The target is KCTCHS21_42200, a UPF0297 protein from Bacillota, and the sequence used here is: MSSSDNNHLDHTVKFNVVADPQEVSSRDILFTVHDALVEKEYHPINQIVGYLLSGDPAFIPRHNNARSLIRKKERDELIEELVRFYLQQNR

Its binding site is mostly helical, with hydrophobic side chains bordered by charged ones. The starting design is a 91-residue minibinder: MSLEKIKRAMEELAELAAFGDPTEEQAKTIGVLHFLLYQAAVRKIAKEAPSKEEAERMIKELTKKAKKEVIWAGKKMKENALRRAANGESQ

Structure prediction before any mutation:
């Protein structure tokens, strides 16, 4: 068995993302990943922080393509969004 | 985000802690974000420095600066809490 043959359907996911001239935002990624974590009964903040600290994608489930989605941006870019929002909200 | 932007964001978080009168939970959040940025800066130095020796020197200086920011911000938060207690205020 050389491949898990379900990967041929991944082309439809790319089609949905590319149809919008705006990139998927870090904000949208974080909320979608959060919701996937809730659905899988994880503690979402713990898992997201664990991912950001370690870089280990195992913190994020494959459910709803959350693992693939969170990797669409560099960790540094996600961290930048969190910090920008926090500073904006608390000044 | 560039190394200089990361360093500036770390300074801004320390300033927010020092002067923004954070609650205990807000101070914890600021600390986590500051540390995540520190790790991002370390990764960027490791990737971009012209040599391993220069990367080690730059990380050492970054670490020294980050520790000074944390100590300084902690001192300011303690001073502000004492001032508020003397005036009958609370967070």
């Amino acid at each position: 068995m050389s491949s898990s043959d379900n990967n041929h359907l991944d082309h439809t996911v790319k089609f949905n993302v590319v149809a919008d001239p705006q990139e998927v935002s870090s904000r949208d990624i974080l909320f979608t990943v959060h919701d996937a974590l809730v659905e899988k009964e994880y503690h979402p903040i713990n898992q997201i922080v664990g991912y950001l600290l370690s870089g280990d994608p195992a913190f994020i489930p494959r459910h709803n393509n959350a693992r693939s989605l969170i990797r669409k941006k560099e960790r540094d870019e996600l961290i930048e969004e969190l910090v920008r929002f926090y500073l904006q909200q608390n000044r | 985000m560039s190394l200089e932007k990361i360093k500036r964001a770390m300074e801004e978080l320390a300033e927010l802690a020092a002067f923004g009168d954070p609650t205990e939970e807000q101070a914890k959040t600021i600390g986590v974000l500051h540390f995540l940025l520190y790790q991002a800066a370390v990764r960027k130095i490791a990737k971009e420095a012209p040599s391993k020796e220069e990367a080690e020197r730059m990380i050492k200086e970054l670490t020294k600066k980050a520790k000074k920011e944390v100590i300084w911000a902690g001192k300011k938060m303690k001073e502000n809490a004492l001032r508020r207690a003397a005036n009958g205020e609370s967070q």

On the target, V49, L52 and L53 form one patch, and the rest of the site runs along a helix through R75, D76, I79, E80, V83, Y86, L87 and N90 to the loop residue R91. The binder faces it mainly with its first two helices. All the structures and binding outcomes below come from computation, and none has been measured. Each mutant is made from, and compared with, the best design so far, which I call the template. Substitutions are always in the binder.

Due to L13M, in helix 1, the predicted interaction is undermined. The template's leucine rests against target V83 and L87, while the methionine mutant cannot be placed on the target with confidence. Both side chains are hydrophobic, so the likely issue is shape: a long, flexible methionine may fit this surface less well than a compact, branched leucine.

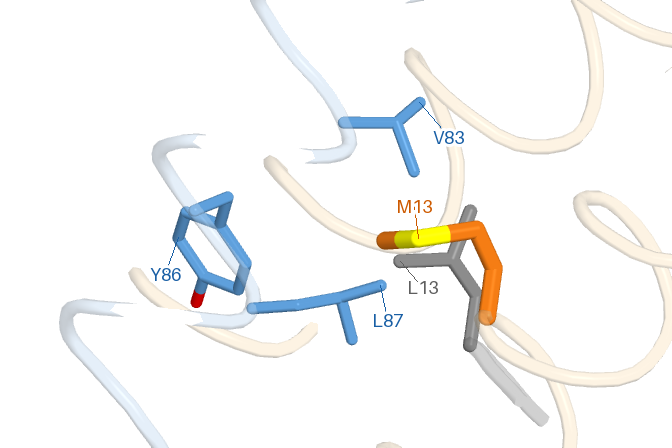
L13M is shown with the old side chain in gray, the new one in orange and target V83, Y86 and L87 in blue. These views use one predicted model apiece and draw its polar contacts as dashes; the description keeps to bonds found in a majority of the models.

Mutant L36S, in helix 2, behaves as a severely compromised binder in the prediction. L36 lies against target L52, L53 and I79, bridging the two parts of the site, and with serine there no reliable binding arrangement emerges. A small polar side chain presumably leaves that hydrophobic surface uncovered.

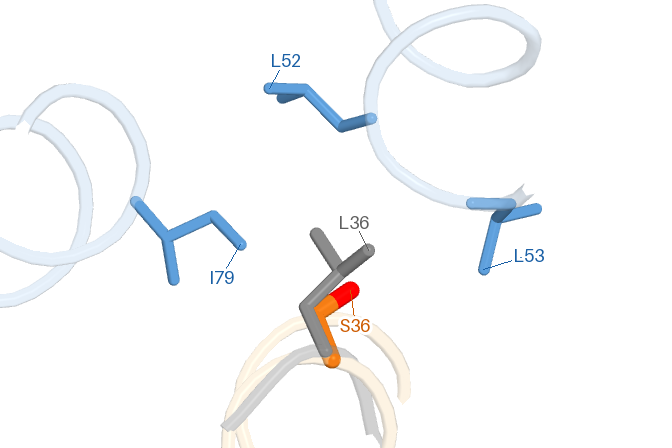
L36S is overlaid on the template's pose, beside target L52, L53 and I79.

As for R43E, in helix 2, the binder is predicted to end up binding worse. R43 makes a salt bridge with target D76 and also leans on target R75, despite their shared positive charge. Glutamate could in principle pair with R75, but it gives up the bridge and brings a negative charge near D76. That is plausibly a poor trade, although the mutant's placement is too uncertain to check.

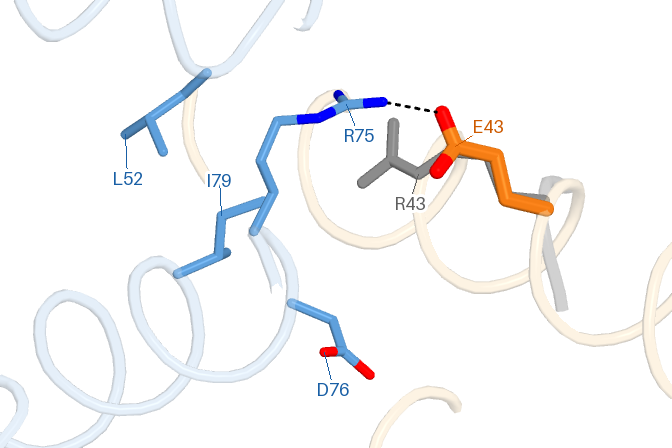
R43E is shown with target L52, R75, D76 and I79.

The computed outcome of L36Y, in helix 2, is a strongly destabilized complex. Leucine's packing against target L52, L53 and I79 gives way to a complex with no well-defined geometry. Tyrosine offers plenty of hydrophobic surface, but its rigid ring and hydroxyl may be hard to accommodate. Taken with the serine mutant, this suggests that the position needs both nonpolar character and a particular size.

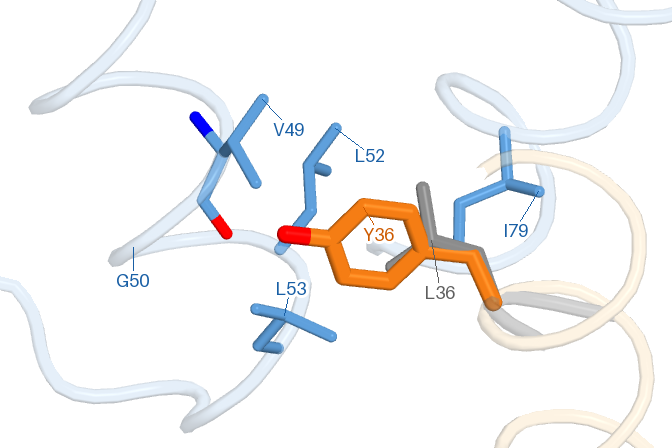
L36Y is overlaid on the template's pose, near target V49, L52, L53 and I79.

The L13N mutant, in helix 1, shows much poorer predicted binding. It yields no dependable pose, but the leucine's neighbors, target V83 and L87, suggest a reason: their side chains offer no hydrogen bonds to an amide taken out of water. Methionine, which at least stays hydrophobic, costs less at this position.

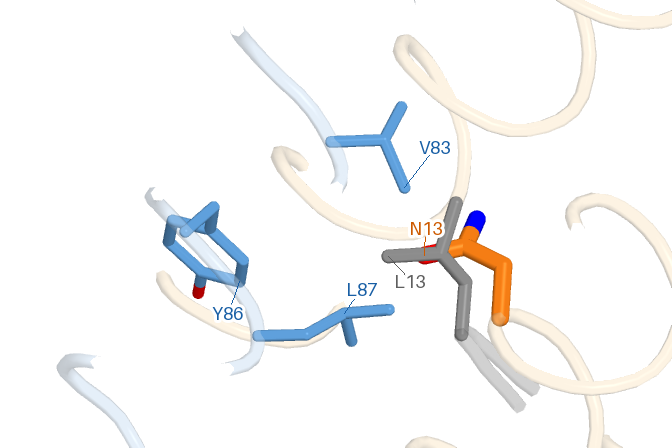
L13N is shown beside target V83, Y86 and L87.

Due to V32T, in helix 2, the modelled interaction is reinforced. Valine has no consistent contact with the target, whereas threonine settles against target V49. The two are nearly the same size and shape, with a hydroxyl replacing a methyl, so the gain may come from a small adjustment in packing or a better match to a partly exposed spot. T32 is carried forward in the template.

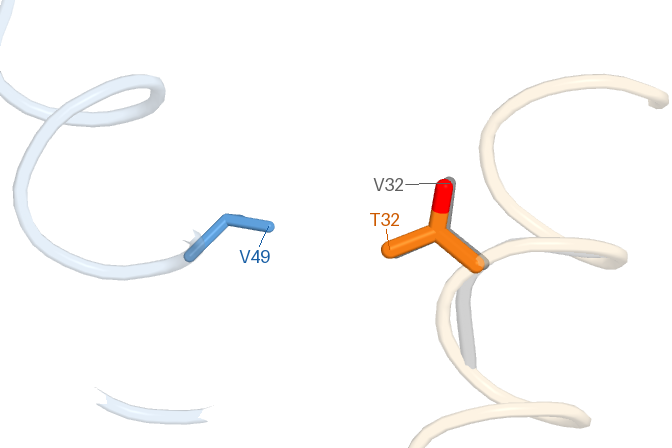
V32T is shown next to target V49.

Mutant L33T, in helix 2, is predicted to behave as a badly compromised binder. L33 sits against target V83 and Y86, and the threonine mutant finds no convincing position on the target. Threonine is shorter and more polar, and probably cannot reach across the surface that leucine covers.

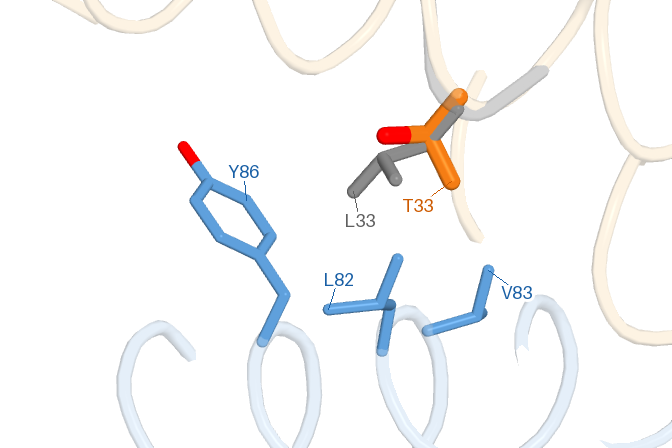
L33T is superimposed on the template's pose, with target L82, V83 and Y86.

With I30M, in helix 2, the binder ends up with far weaker predicted binding. The isoleucine touches target Y86, as do binder L16, T29 and L33, so it belongs to a cluster around that tyrosine. The mutant's own contacts cannot be read reliably. My inference is that the stiff, branched isoleucine supports the ring in a way that flexible methionine does not.

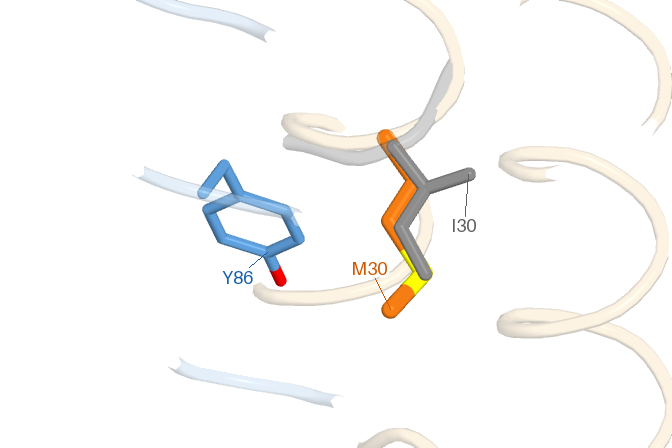
I30M is superimposed on the template's pose, next to target Y86.

The predicted outcome of R43N, in helix 2, is a less stable complex. Asparagine only grazes target R75, and the salt bridge to target D76 is gone. Removing the positive charge near R75 does not appear to compensate. Since both a neutral and an acidic replacement fare worse, loss of the bridge is the simplest shared explanation.

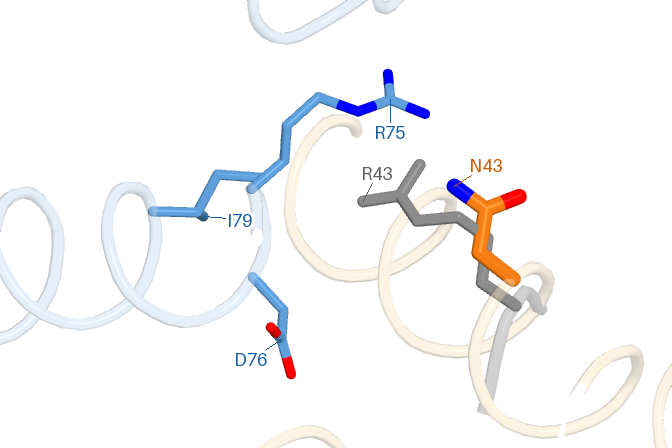
R43N is shown with target R75, D76 and I79.

The E12M mutant, in helix 1, shows much poorer binding in the model. In the template, E12 lies against target L87, and in the starting design it also forms a salt bridge with target R91. Methionine might seem a good partner for a leucine, but the mutant has no trustworthy pose. Losing the negative charge near R91 may matter, though the template's contacts alone do not explain so large a drop.

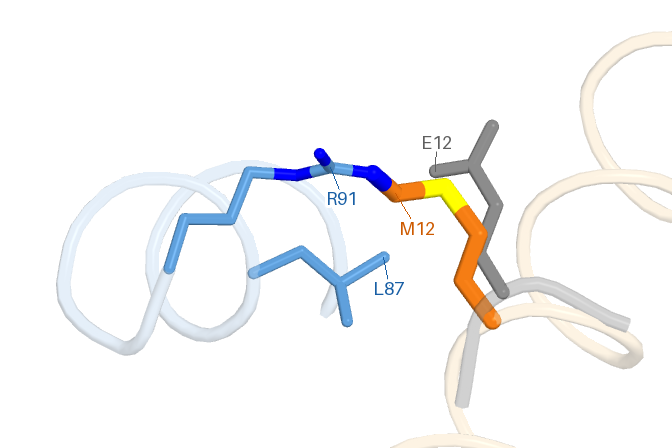
E12M is shown alongside target L87 and R91.

Due to A9D, in helix 1, the interaction is expected to weaken. Alanine only brushes target V83 and L87, and aspartate makes firmer contact with V83. Closer contact need not help when the chemistry is mismatched: a carboxylate pressed against valine probably loses water without gaining a polar partner.

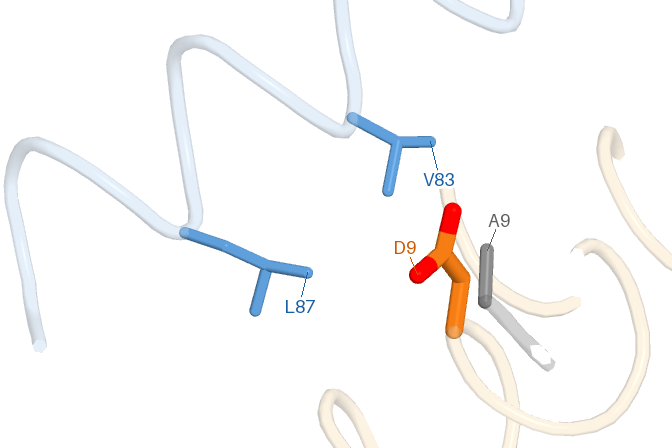
A9D is shown with target V83 and L87.

Mutant L16V, in helix 1, behaves as a much weaker binder in the computation. The template's L16 reaches target Y86 and N90, near the end of the target helix, while the valine mutant's placement is unresolved. Valine is a carbon shorter and less comfortable in a helix, so lost reach and a less stable helix could both contribute.

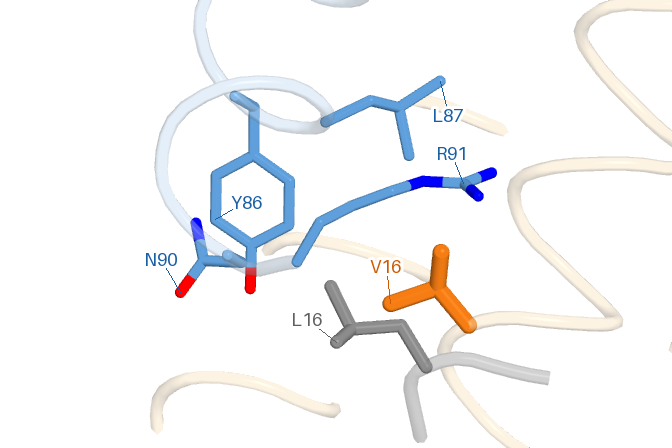
L16V is shown near target Y86, L87, N90 and R91.

As for L37K, in helix 2, the binder is predicted to bind far worse. L37 nestles against target I79 and V83, in the hydrophobic middle of the site, and the lysine mutant gives no credible pose. Lysine has a long aliphatic stem, but burying its charged tip among those side chains would likely be expensive.

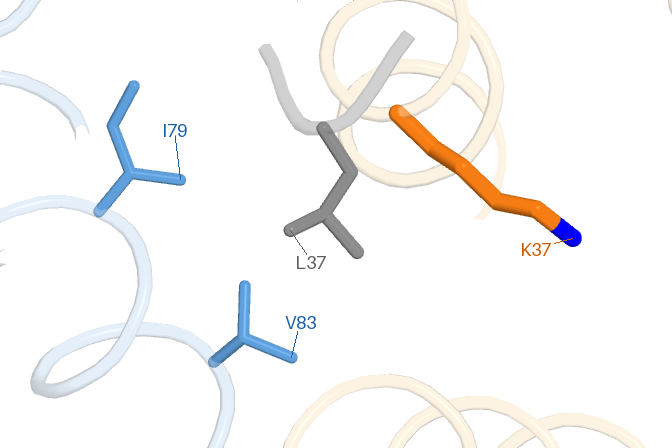
L37K is laid over the template's pose, beside target I79 and V83.

The modelled outcome of F35L, in helix 2, is a more stable complex. Phenylalanine and leucine both rest on target L53, so the contacts do not explain the gain. Leucine may fit that surface more neatly, or its greater preference for helices may help. L35 joins T32 in the template.

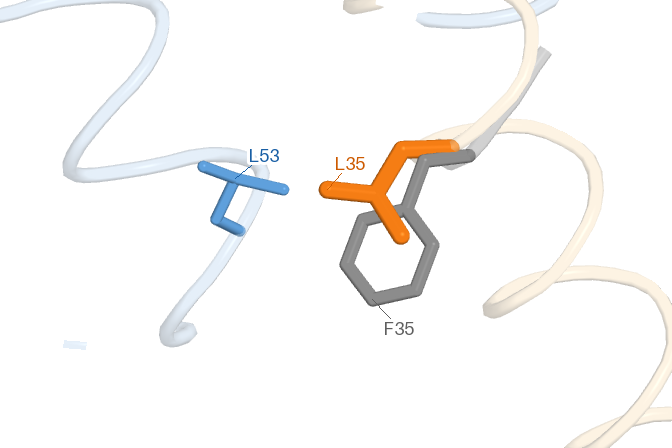
F35L is shown next to target L53.

The A17M mutant, in helix 1, shows poorer predicted binding. Neither alanine nor methionine makes a lasting contact with the target, so the interface offers no direct explanation. One possibility is that the larger side chain disturbs the binder's own packing next to L16.

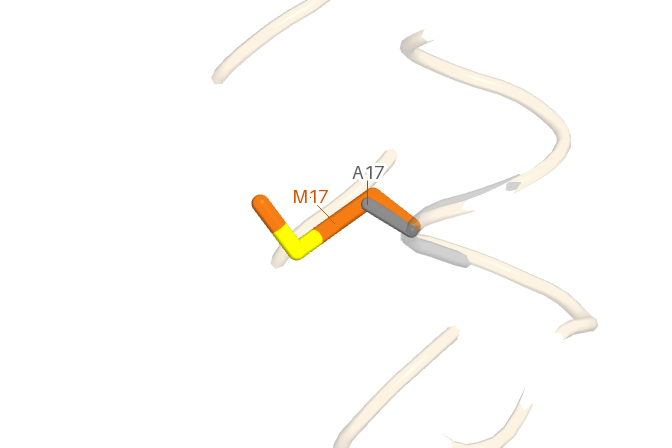
A17M is shown with no target residue close enough to be drawn.

Due to K28L, in helix 2, the computed interaction is undermined. Here too, neither the old nor the new side chain steadily touches the target, and the cause is unclear. Replacing lysine with leucine removes a charge and adds hydrophobic surface, either of which could act indirectly.

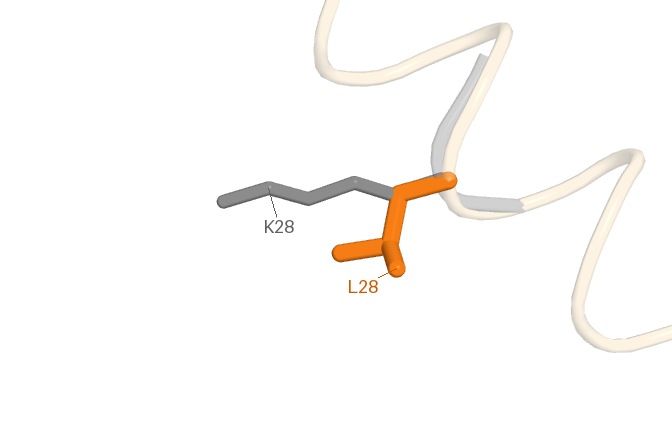
K28L is shown on the binder, with no target residue near enough to appear.

Mutant A9Y, in helix 1, behaves as an improved binder in the prediction. Where alanine hardly reaches target V83 and L87, tyrosine lies against both, and it also packs against target E80 and forms a hydrogen bond to it. Elsewhere, binder M1 gains contact with target D76, and binder R43 again leans on target R75. Unlike aspartate, tyrosine seems to match both kinds of surface here, offering a ring to the hydrophobic residues and a hydrogen bond donor to the acid. Y9 is carried forward with T32 and L35.

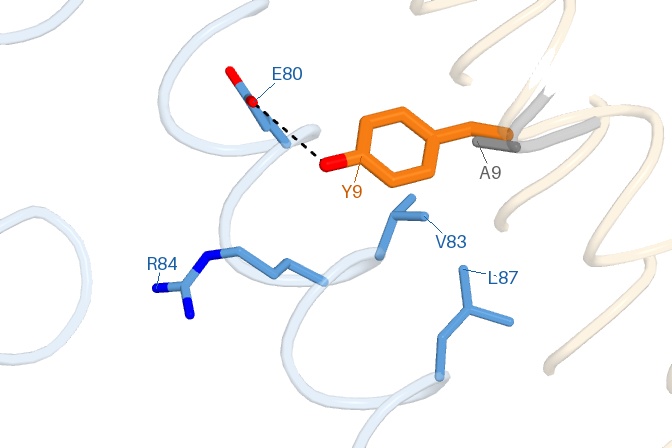
A9Y is shown with target E80, V83, R84 and L87.

With L33F, in helix 2, the binder ends up binding worse in the model. Phenylalanine keeps leucine's contacts with target V83 and Y86 and adds target L82, but binder R43 loses its packing against target R75. The bulkier ring may nudge helix 2 out of its preferred position. The penalty is smaller than for threonine, consistent with a position that needs a hydrophobic side chain and prefers one of leucine's size.

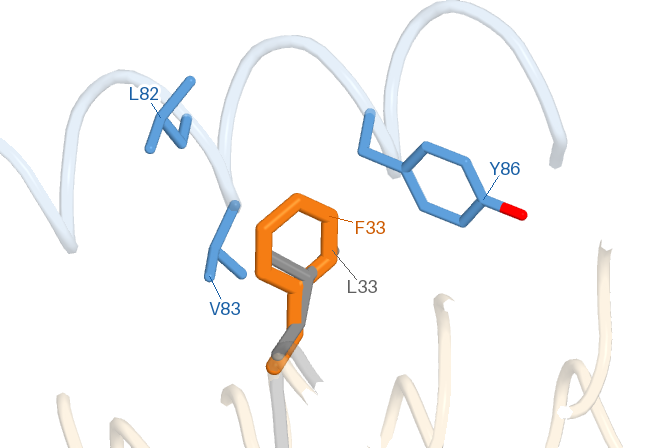
L33F is shown among target L82, V83 and Y86.

The best design overall carries A9Y, V32T and F35L. It is predicted to bind far better than the starting design, and its interface is modelled with confidence. Its sequence is: MSLEKIKRYMEELAELAAFGDPTEEQAKTIGTLHLLLYQAAVRKIAKEAPSKEEAERMIKELTKKAKKEVIWAGKKMKENALRRAANGESQ

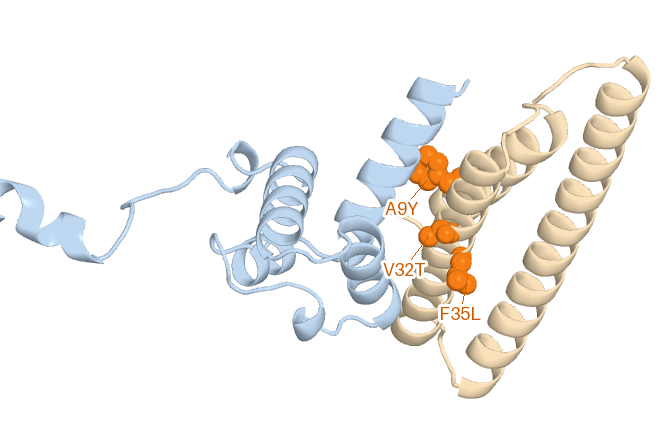
The final complex is shown with the target in pale blue, the binder in pale orange and the side chains introduced by A9Y, V32T and F35L as orange spheres.

For this target, the predictions favor a core of branched aliphatic side chains matched closely to the surface. On helix 2, that means L36 against target L52, L53 and I79, L37 against target I79 and V83, L33 against target V83 and Y86, and I30 against target Y86. Helix 1 adds L13 on target L87 and L16 on target Y86 and N90. At the smaller hydrophobic patch, they prefer threonine to valine at binder position 32, next to target V49, and leucine to phenylalanine at position 35, next to target L53.

Around that core, the predictions favor partners for the target's charged residues. In the final model, binder R43 pairs with target D76, binder E12 with target R91, and binder K5 with target E80, although position 5 is untested. Binder position 9 has room for a tyrosine, which covers target V83 and L87 while hydrogen bonding to target E80.

They disfavor polar or charged replacements at binder positions 13, 33, 36 and 37, aspartate at 9, a shorter side chain at 16, and loss of the charges at 12 and 43. Hydrophobicity alone does not satisfy them either: methionine at 13 or 30, aromatic rings at 33 or 36, and added hydrophobic surface at 17 or 28, away from direct contact, are all predicted to weaken binding.